# Minibinder replacements against a CYTH domain-containing protein

The target is a CYTH domain-containing protein, and the sequence used may be just one of its domains. The site is a largely hydrophobic surface where several strands meet a helix, with charged and polar side chains around it. The starting design, a 73-residue minibinder, meets it mainly through its second and third helices. All structures and binding effects described here come from computation, and none has been measured.

Target sequence: MEIERKFLVRKLPNLAGIRKVVYERYYLYKGNGIEIRIQKKMNRYEFERKIETTHLSRETQKFEITKQEFEFLKGQASEALVRDSYLISENPEVSIKIYHGRFEGLMRAEVEFKTEEEAEKFSAPEWFGSEISNSSLGRDSKLIDLTDEEFATELKVAV

Starting design: MTKEELIKKDDELFEILKEYKEKYGNSKEPEDQRKILKLIIAYLELINEAGKFDEYTEEELKGLRNSIFKSLA

Co-folded model of the target and the binder:
């Protein structure tokens, strides 16, 4: 069960010394509150199925796949979403995602909680920007469907 | 592969996928979900073969692929 809130990053903290985890993500299916995707996470390959349960939470089934399976399934998808992930704190878990390619300029803070009550009580620090949990900028499956023009507009108005 | 062989293989895979979804579809174990994934990959390979017969539009092939992944839903 993943319970998350997501924000733009207004002021990027110092990331020196924090491990960068590179993701290359492809969507295979989206519909009816379900997402199926694959990703290369550094030198590992993963298959994920996510099922929406509440407005803040999703159940995830994730398992490692072979490089050959990844390459075959990648051929069924159209576009990669490439981002870096930095885990900057725990309790709550805070990570920063920095996007590349046509999504360059998007920096997202993701906060993962153990309970919905903790999520509801969370107060964002000053260096976070607008909350984007429910916007197209806040979910990779929606982000990848934006045109370049729509992305530029969404990023501009979300500040 | 001939058209007849393709249809026969599709029927076989459909029955096996139905059995696997019934047995493993609600399993939390990664090994069980991987078994379903292997069947889905076999189906995607079959759809690629079907595309060689000029009986399917690109849109129909995309629809078949999408319905295969939807079966995990």
């Amino acid at each position: 069960m993943e319970i998350e809130r997501k924000f733009l990053v207004r002021k990027l903290p110092n990331l020196a010394g924090i491990r960068k985890v590179v993701y290359e993500r492809y969507y295979l299916y989206k519909g009816n509150g379900i997402e199926i995707r694959i990703q290369k996470k550094m030198n590992r390959y993963e298959f994920e199925r996510k099922i929406e349960t509440t407005h803040l939470s999703r159940e995830t089934q994730k398992f490692e796949i072979t490089k050959q399976e990844f390459e075959f399934l990648k051929g069924q998808a159209s576009e990669a979403l490439v981002r870096d992930s930095y885990l900057i704190s725990e309790n709550p878990e805070v990570s920063i995602k920095i996007y590349h390619g046509r999504f360059e300029g998007l920096m997202r803070a993701e906060v993962e909680f153990k309970t919905e009550e903790e999520a509801e009580k969370f107060s964002a620090p000053e260096w976070f920007g607008s909350e984007i949990s429910n916007s197209s900028l806040g979910r990779d499956s929606k982000l990848i469907d934006l045109t370049d023009e729509e992305f530029a507009t969404e990023l501009k108005v979300a500040v | 592969m001939t058209k007849e062989e393709l249809i026969k293989k599709d029927d076989e895979l459909f029955e096996i996928l139905k059995e696997y979804k019934e047995k493993y579809g609600n399993s939390k174990e990664p090994e069980d979900q991987r078994k379903i994934l292997k069947l889905i990959i076999a189906y995607l390979e079959l759809i690629n073969e079907a595309g060689k017969f000029d009986e399917y539009t690109e849109e129909e092939l995309k629809g078949l692929r999408n319905s295969i992944f939807k079966s995990l839903a």

Each round modifies the running best, initially the starting design, and is compared with it. Replaced residues always belong to the binder.

## Round 1: Arg34 to asparagine

With asparagine in place of Arg34, in helix 2, the design is expected to be a weaker binder. The arginine lies against the target's Phe63, hydrogen-bonds to the backbone of its Glu64 and forms a salt bridge with its Glu69. The variant has no reliable pose, but short, neutral asparagine probably cannot do all these jobs.

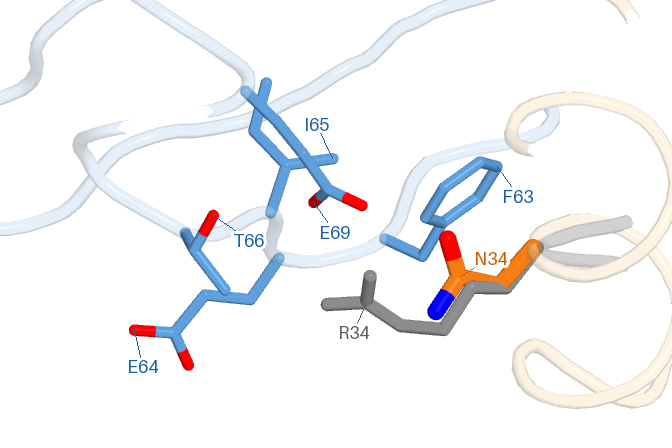
Asparagine (orange) in place of Arg34 (gray), with target residues in blue, including Phe63, Glu64 and Glu69. In every panel, a dashed line is a polar contact in that particular model; a bond that most other predictions lack is treated as absent in the text.

## Round 2: Arg34 to phenylalanine, Asn66 to arginine

Phenylalanine in place of Arg34 and arginine in place of Asn66 together give what is expected to be a weaker binder. Its placement is uncertain. Phenylalanine offers a nonpolar surface but cannot supply the arginine's salt bridge or hydrogen bond. The helix 3 replacement may also disturb Asn66's contact with the target's Tyr29, so either could contribute.

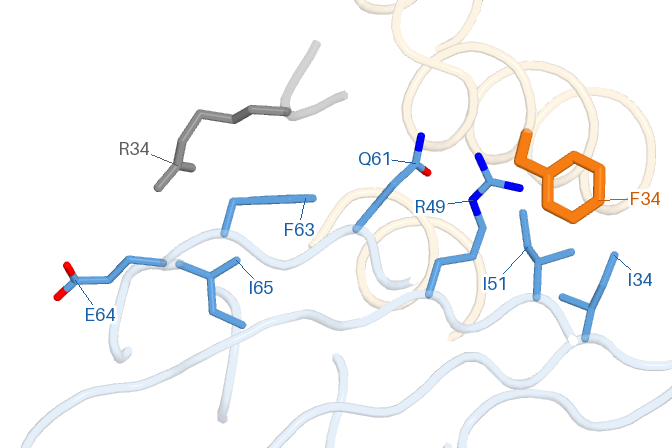
Phenylalanine in place of Arg34, with the variant laid onto the earlier pose near the target's Phe63, Glu64 and Ile65.

## Round 3: Ser27 to threonine, Leu44 to lysine

A design with threonine in place of Ser27 and lysine in place of Leu44 is expected to be a much weaker binder. No dependable pose emerges. Ser27, in a loop, only grazes the target's Gln61, whereas Leu44, in helix 2, rests against the target's Phe72 and Gln76. A charge beside that aromatic ring is the likelier problem, though it is not tested alone.

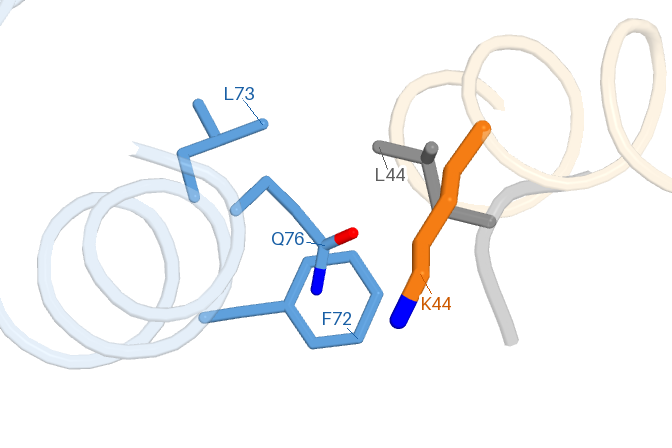
Lysine in place of Leu44, with the target's Phe72, Leu73 and Gln76.

## Round 4: Leu44 to glutamine, Leu72 to aspartate

With glutamine in place of Leu44 and aspartate in place of Leu72, the result is expected to be a far weaker binder. It cannot be positioned with confidence. The binder's Leu72, in helix 3, touches the target's Ile36 and hydrogen-bonds through its backbone to the target's Arg49. Both replacements put polar groups where leucine covers nonpolar surface, a plausible cost that cannot be divided between them.

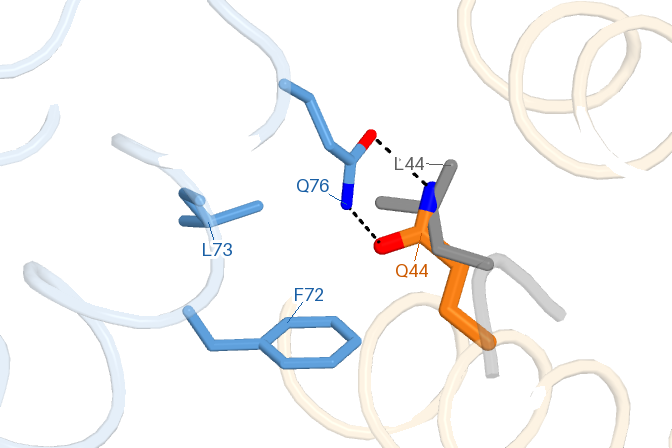
Glutamine in place of Leu44, with the target's Phe72, Leu73 and Gln76.

## Round 5: Asn48 to methionine

Methionine in place of Asn48, in helix 2, is expected to leave binding about the same. The asparagine only brushes the target's Phe72 and Gln76. Methionine meets the target's Tyr29 instead, but in a different pose, so this is not simply an extra contact on the existing interface. The starting design stays.

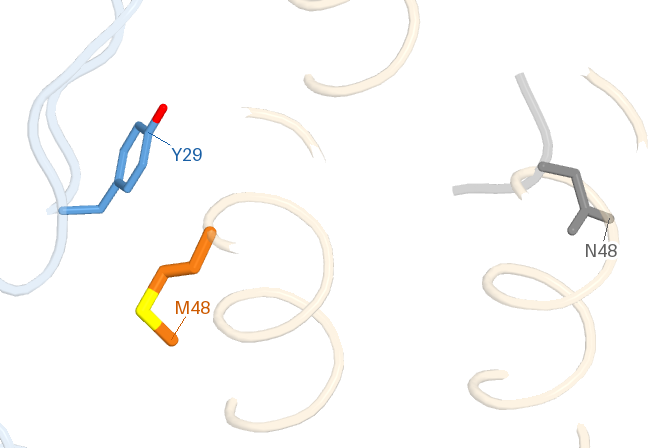
Methionine in place of Asn48 near the target's Tyr29, with the old binder laid onto the new pose.

## Round 6: Arg34 to tyrosine

Tyrosine in place of Arg34 yields what is expected to be a much weaker binder. The model finds no convincing pose. Tyrosine has bulk and can donate a hydrogen bond, but like asparagine and phenylalanine it cannot form a salt bridge with the target's Glu69. Arginine's charge and flexible reach appear to matter together.

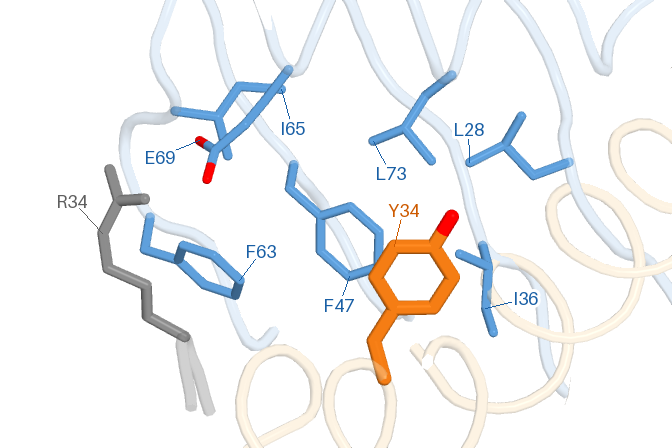
Tyrosine in place of Arg34, with the variant laid onto the earlier pose near the target's Phe63, Ile65 and Glu69.

## Round 7: Leu17 to valine

With valine in place of Leu17, in helix 1, the design is expected to be a stronger binder. Neither side chain makes a lasting contact with the target, but the binder's Leu37 now reaches the target's Leu73. The smaller residue may let the helices settle differently, an indirect effect the contacts cannot establish. This variant becomes the running best.

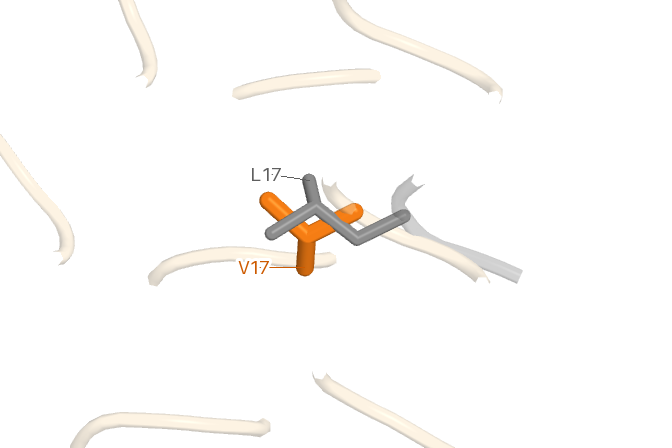
Valine in place of Leu17, with no target residue close enough to draw.

## Round 8: Phe53 to lysine

Lysine in place of Phe53, in helix 2, is expected to make a weaker binder. Neither residue consistently touches the target. Elsewhere, the binder's Lys28 loses its salt bridge to the target's Glu59, while the binder's Leu37 and Leu72 part from the target's Leu73 and Phe47, respectively. The phenylalanine may support the fold that positions them.

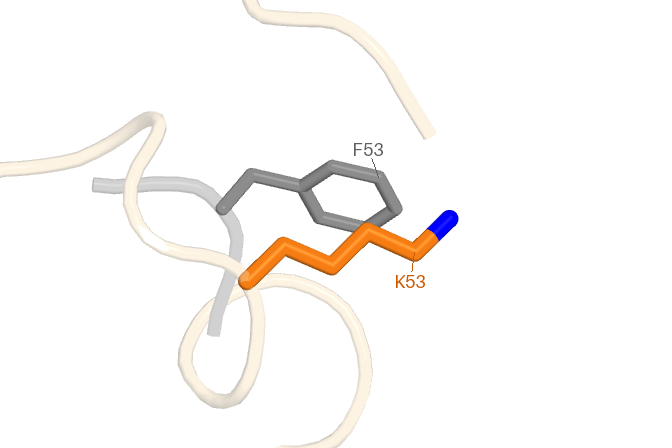
Lysine in place of Phe53, with no target residue near enough to show.

## Round 9: Ile16 to valine, Arg65 to tyrosine

The variant with valine in place of Ile16 and tyrosine in place of Arg65 is expected to be a weaker binder. Position 16, in helix 1, has no regular target contact either way. In helix 3, arginine's hydrogen bond to the target's Gln76 gives way to one from tyrosine to the backbone of the target's Leu28. The pose shifts, the binder's Lys28 loses its salt bridge, and its Leu37 and Ile41 leave the target's Leu73. Neither replacement can be singled out as the cause.

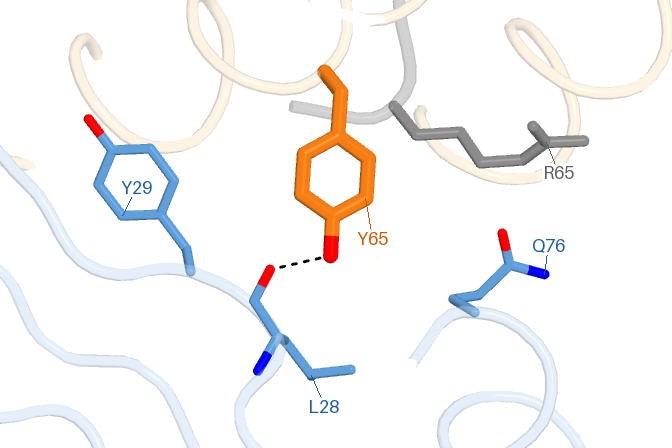
Tyrosine in place of Arg65, with the target's Leu28, Tyr29 and Gln76.

## Round 10: Gln33 to asparagine, Ile41 to threonine

Asparagine in place of Gln33 and threonine in place of Ile41, both in helix 2, are expected to produce a far weaker binder. Its pose is unresolved. Gln33 lies against the target's Phe63, and Ile41 fits among the target's Glu69, Phe72 and Leu73. Both side chains shrink, and threonine adds a hydroxyl, so poorer coverage of either aromatic patch could be responsible.

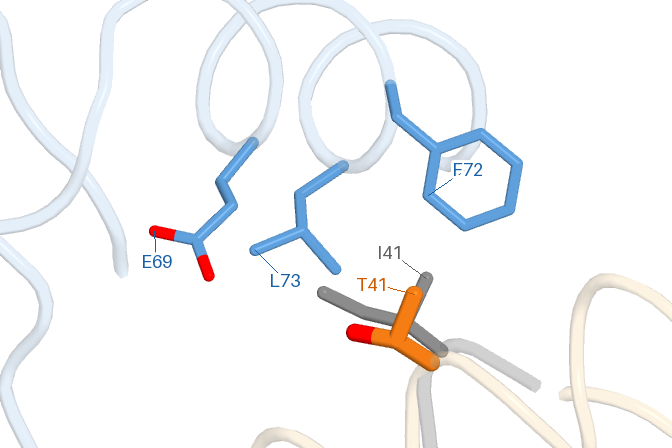
Threonine in place of Ile41, with the target's Glu69, Phe72 and Leu73.

## Round 11: Lys38 to arginine, Phe69 to methionine

With arginine in place of Lys38 and methionine in place of Phe69, the design is expected to be a comparable binder. In the running best, Lys38 of helix 2 skims the target's Glu69, and Phe69 of helix 3 contacts the target's Leu28 and Leu73. The variant adopts another pose, where neither new residue keeps a contact. The tie therefore says little about methionine's fit in the original spot, and the pair is not kept.

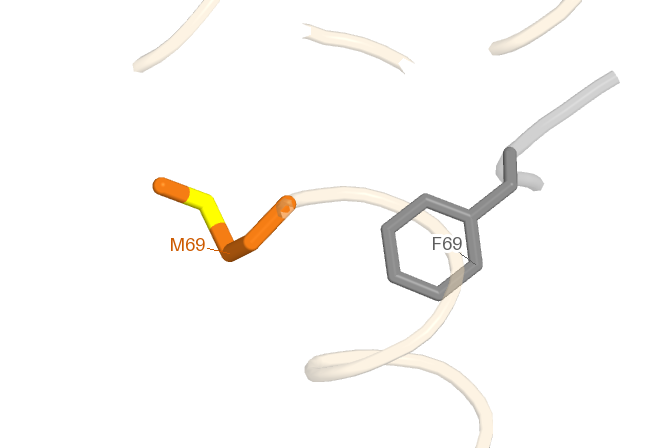
Methionine in place of Phe69, with the old binder laid onto the new pose and no target residue within drawing range.

## Round 12: Leu37 to isoleucine, Phe69 to tyrosine

Isoleucine in place of Leu37, combined with tyrosine in place of Phe69, gives what is expected to be a weaker binder. Leu37, in helix 2, nestles against the target's Phe47, Phe63 and Leu73. In the variant's different pose, isoleucine meets the target's Glu69 and Phe72, and the tyrosine has no stable partner. Altered branching or the added hydroxyl could upset a close hydrophobic fit.

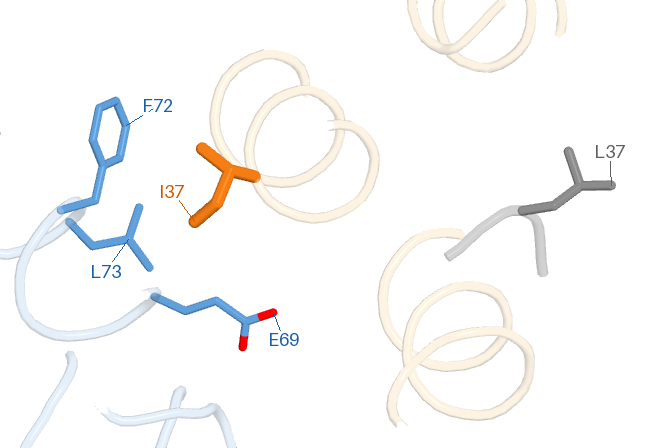
Isoleucine in place of Leu37 near the target's Glu69, Phe72 and Leu73, with the old binder laid onto the new pose.

## Round 13: Ser27 to histidine

With histidine in place of Ser27, the design is expected to be a weaker binder. Serine's faint contact with the target's Gln61 disappears, as does the salt bridge from the binder's neighboring Lys28 to the target's Glu59. The larger side chain may rearrange this loop without gaining a partner of its own.

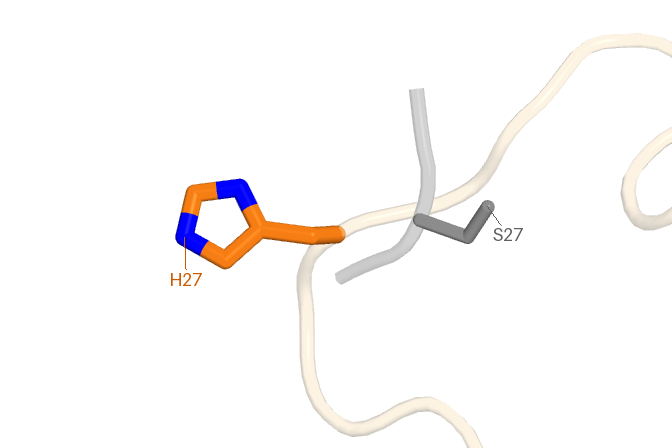
Histidine in place of Ser27, with the old binder laid onto the new pose and no target residue close enough to appear.

## Round 14: Ile41 to lysine

Lysine in place of Ile41 is expected to make a much weaker binder. No trustworthy pose is found. Although the target's Glu69 offers an opposite charge, the isoleucine also covers the target's Phe72 and Leu73. Together with the threonine variant, this suggests that nonpolar bulk matters more here than a possible salt bridge.

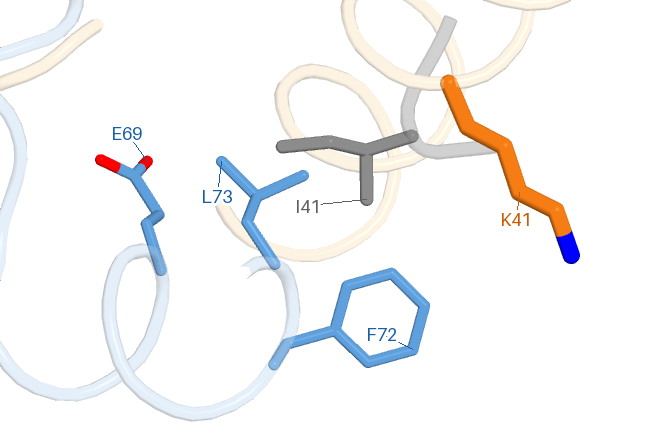
Lysine in place of Ile41, with the target's Glu69, Phe72 and Leu73.

## Round 15: Asp10 to phenylalanine, Arg65 to tyrosine

With phenylalanine in place of Asp10 and tyrosine in place of Arg65, the design is expected to be a much stronger binder. Position 10, in helix 1, holds no target contact before or after. Tyrosine again exchanges the hydrogen bond to the target's Gln76 for one to the backbone of its Leu28, and now also lies against that leucine. The binder's Gly25 gains a backbone hydrogen bond to the target's Gln61, and its Lys70 meets the target's Asn32.

The Lys28 salt bridge and the target Leu73 contacts lost in round 9 are lost here too, so they do not seem essential. Phenylalanine might adjust the fold so that tyrosine sits better, but neither replacement is tested alone. Both join Val17 in the running best.

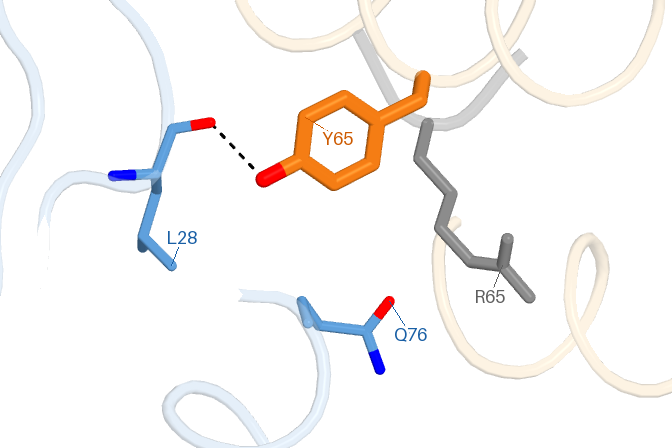
Tyrosine in place of Arg65, with the target's Leu28 and Gln76.

## Round 16: Asn26 to aspartate

Aspartate in place of Asn26 is expected to give a binder of similar strength. Both loop residues make only glancing contact with the target's Gln61, so the added charge probably has little to act on. Asparagine is retained.

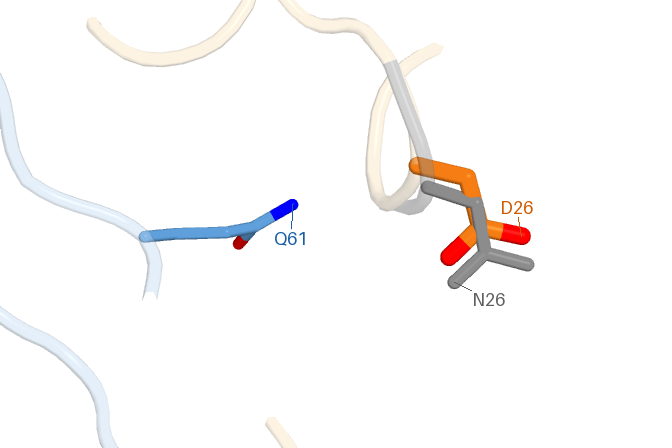
Aspartate in place of Asn26, with the target's Gln61.

## Round 17: Asn48 to lysine, Asn66 to leucine

With lysine in place of Asn48 and leucine in place of Asn66, the design is expected to be an equally strong binder, or nearly so. Lysine gives up a marginal contact with the target's Phe72 and Gln76, while leucine rests on the target's Tyr29 as asparagine does. Both positions seem tolerant, although opposing effects could cancel. The running best is unchanged.

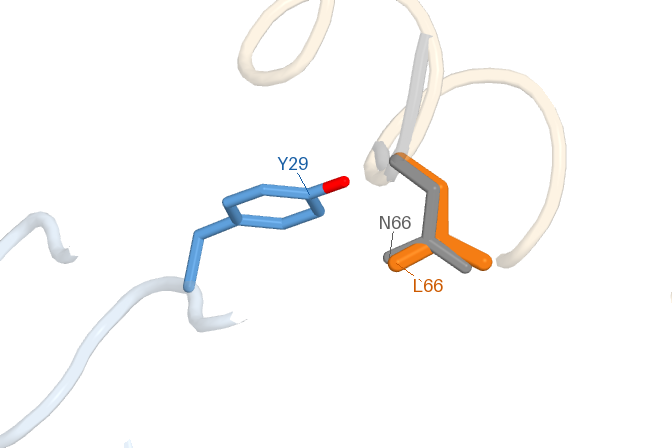
Leucine in place of Asn66, with the target's Tyr29.

## The resulting design

The best design overall comes from round 15 and carries Phe10, Val17 and Tyr65. It is expected to be a much stronger binder than the starting design, and its interface is modelled with confidence.

Final design: MTKEELIKKFDELFEIVKEYKEKYGNSKEPEDQRKILKLIIAYLELINEAGKFDEYTEEELKGLYNSIFKSLA

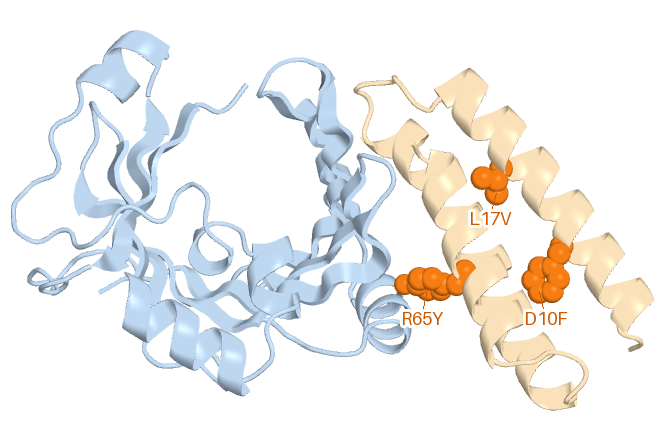
The whole final complex, with the target in pale blue, the binder in pale orange and the side chains that differ from the start as orange spheres.

## What this target wants from a binder

The predictions favor a hydrophobic face on helix 2, with binder Leu37 against the target's Phe47, Phe63 and Ile65, and binder Ile41 and Leu44 over its Phe72. Beside them, the binder's Gln33 covers the target's Phe63, and Arg34 supplies a long, positive side chain for the target's Glu69 and Glu64 backbone.

On helix 3, the favored design sets Tyr65 against the target's Leu28, with a hydrogen bond to its backbone, and Phe69 against the target's Leu28, Tyr29 and Ile36. The binder's backbone at Gly25 and Leu72 hydrogen-bonds to the target's Arg49. The binder's Lys21 sits near that like charge, a possible repulsion that remains untested.

The predictions argue against neutral residues at binder position 34, polar or charged ones at 41, histidine at 27 and lysine at 53. Paired replacements also caution against polar or charged side chains at 44 and 72, while 26, 48 and 66 look more permissive. Residues away from the target deserve attention too: Val17 is favored on its own, and Tyr65 has support only in combination with Phe10.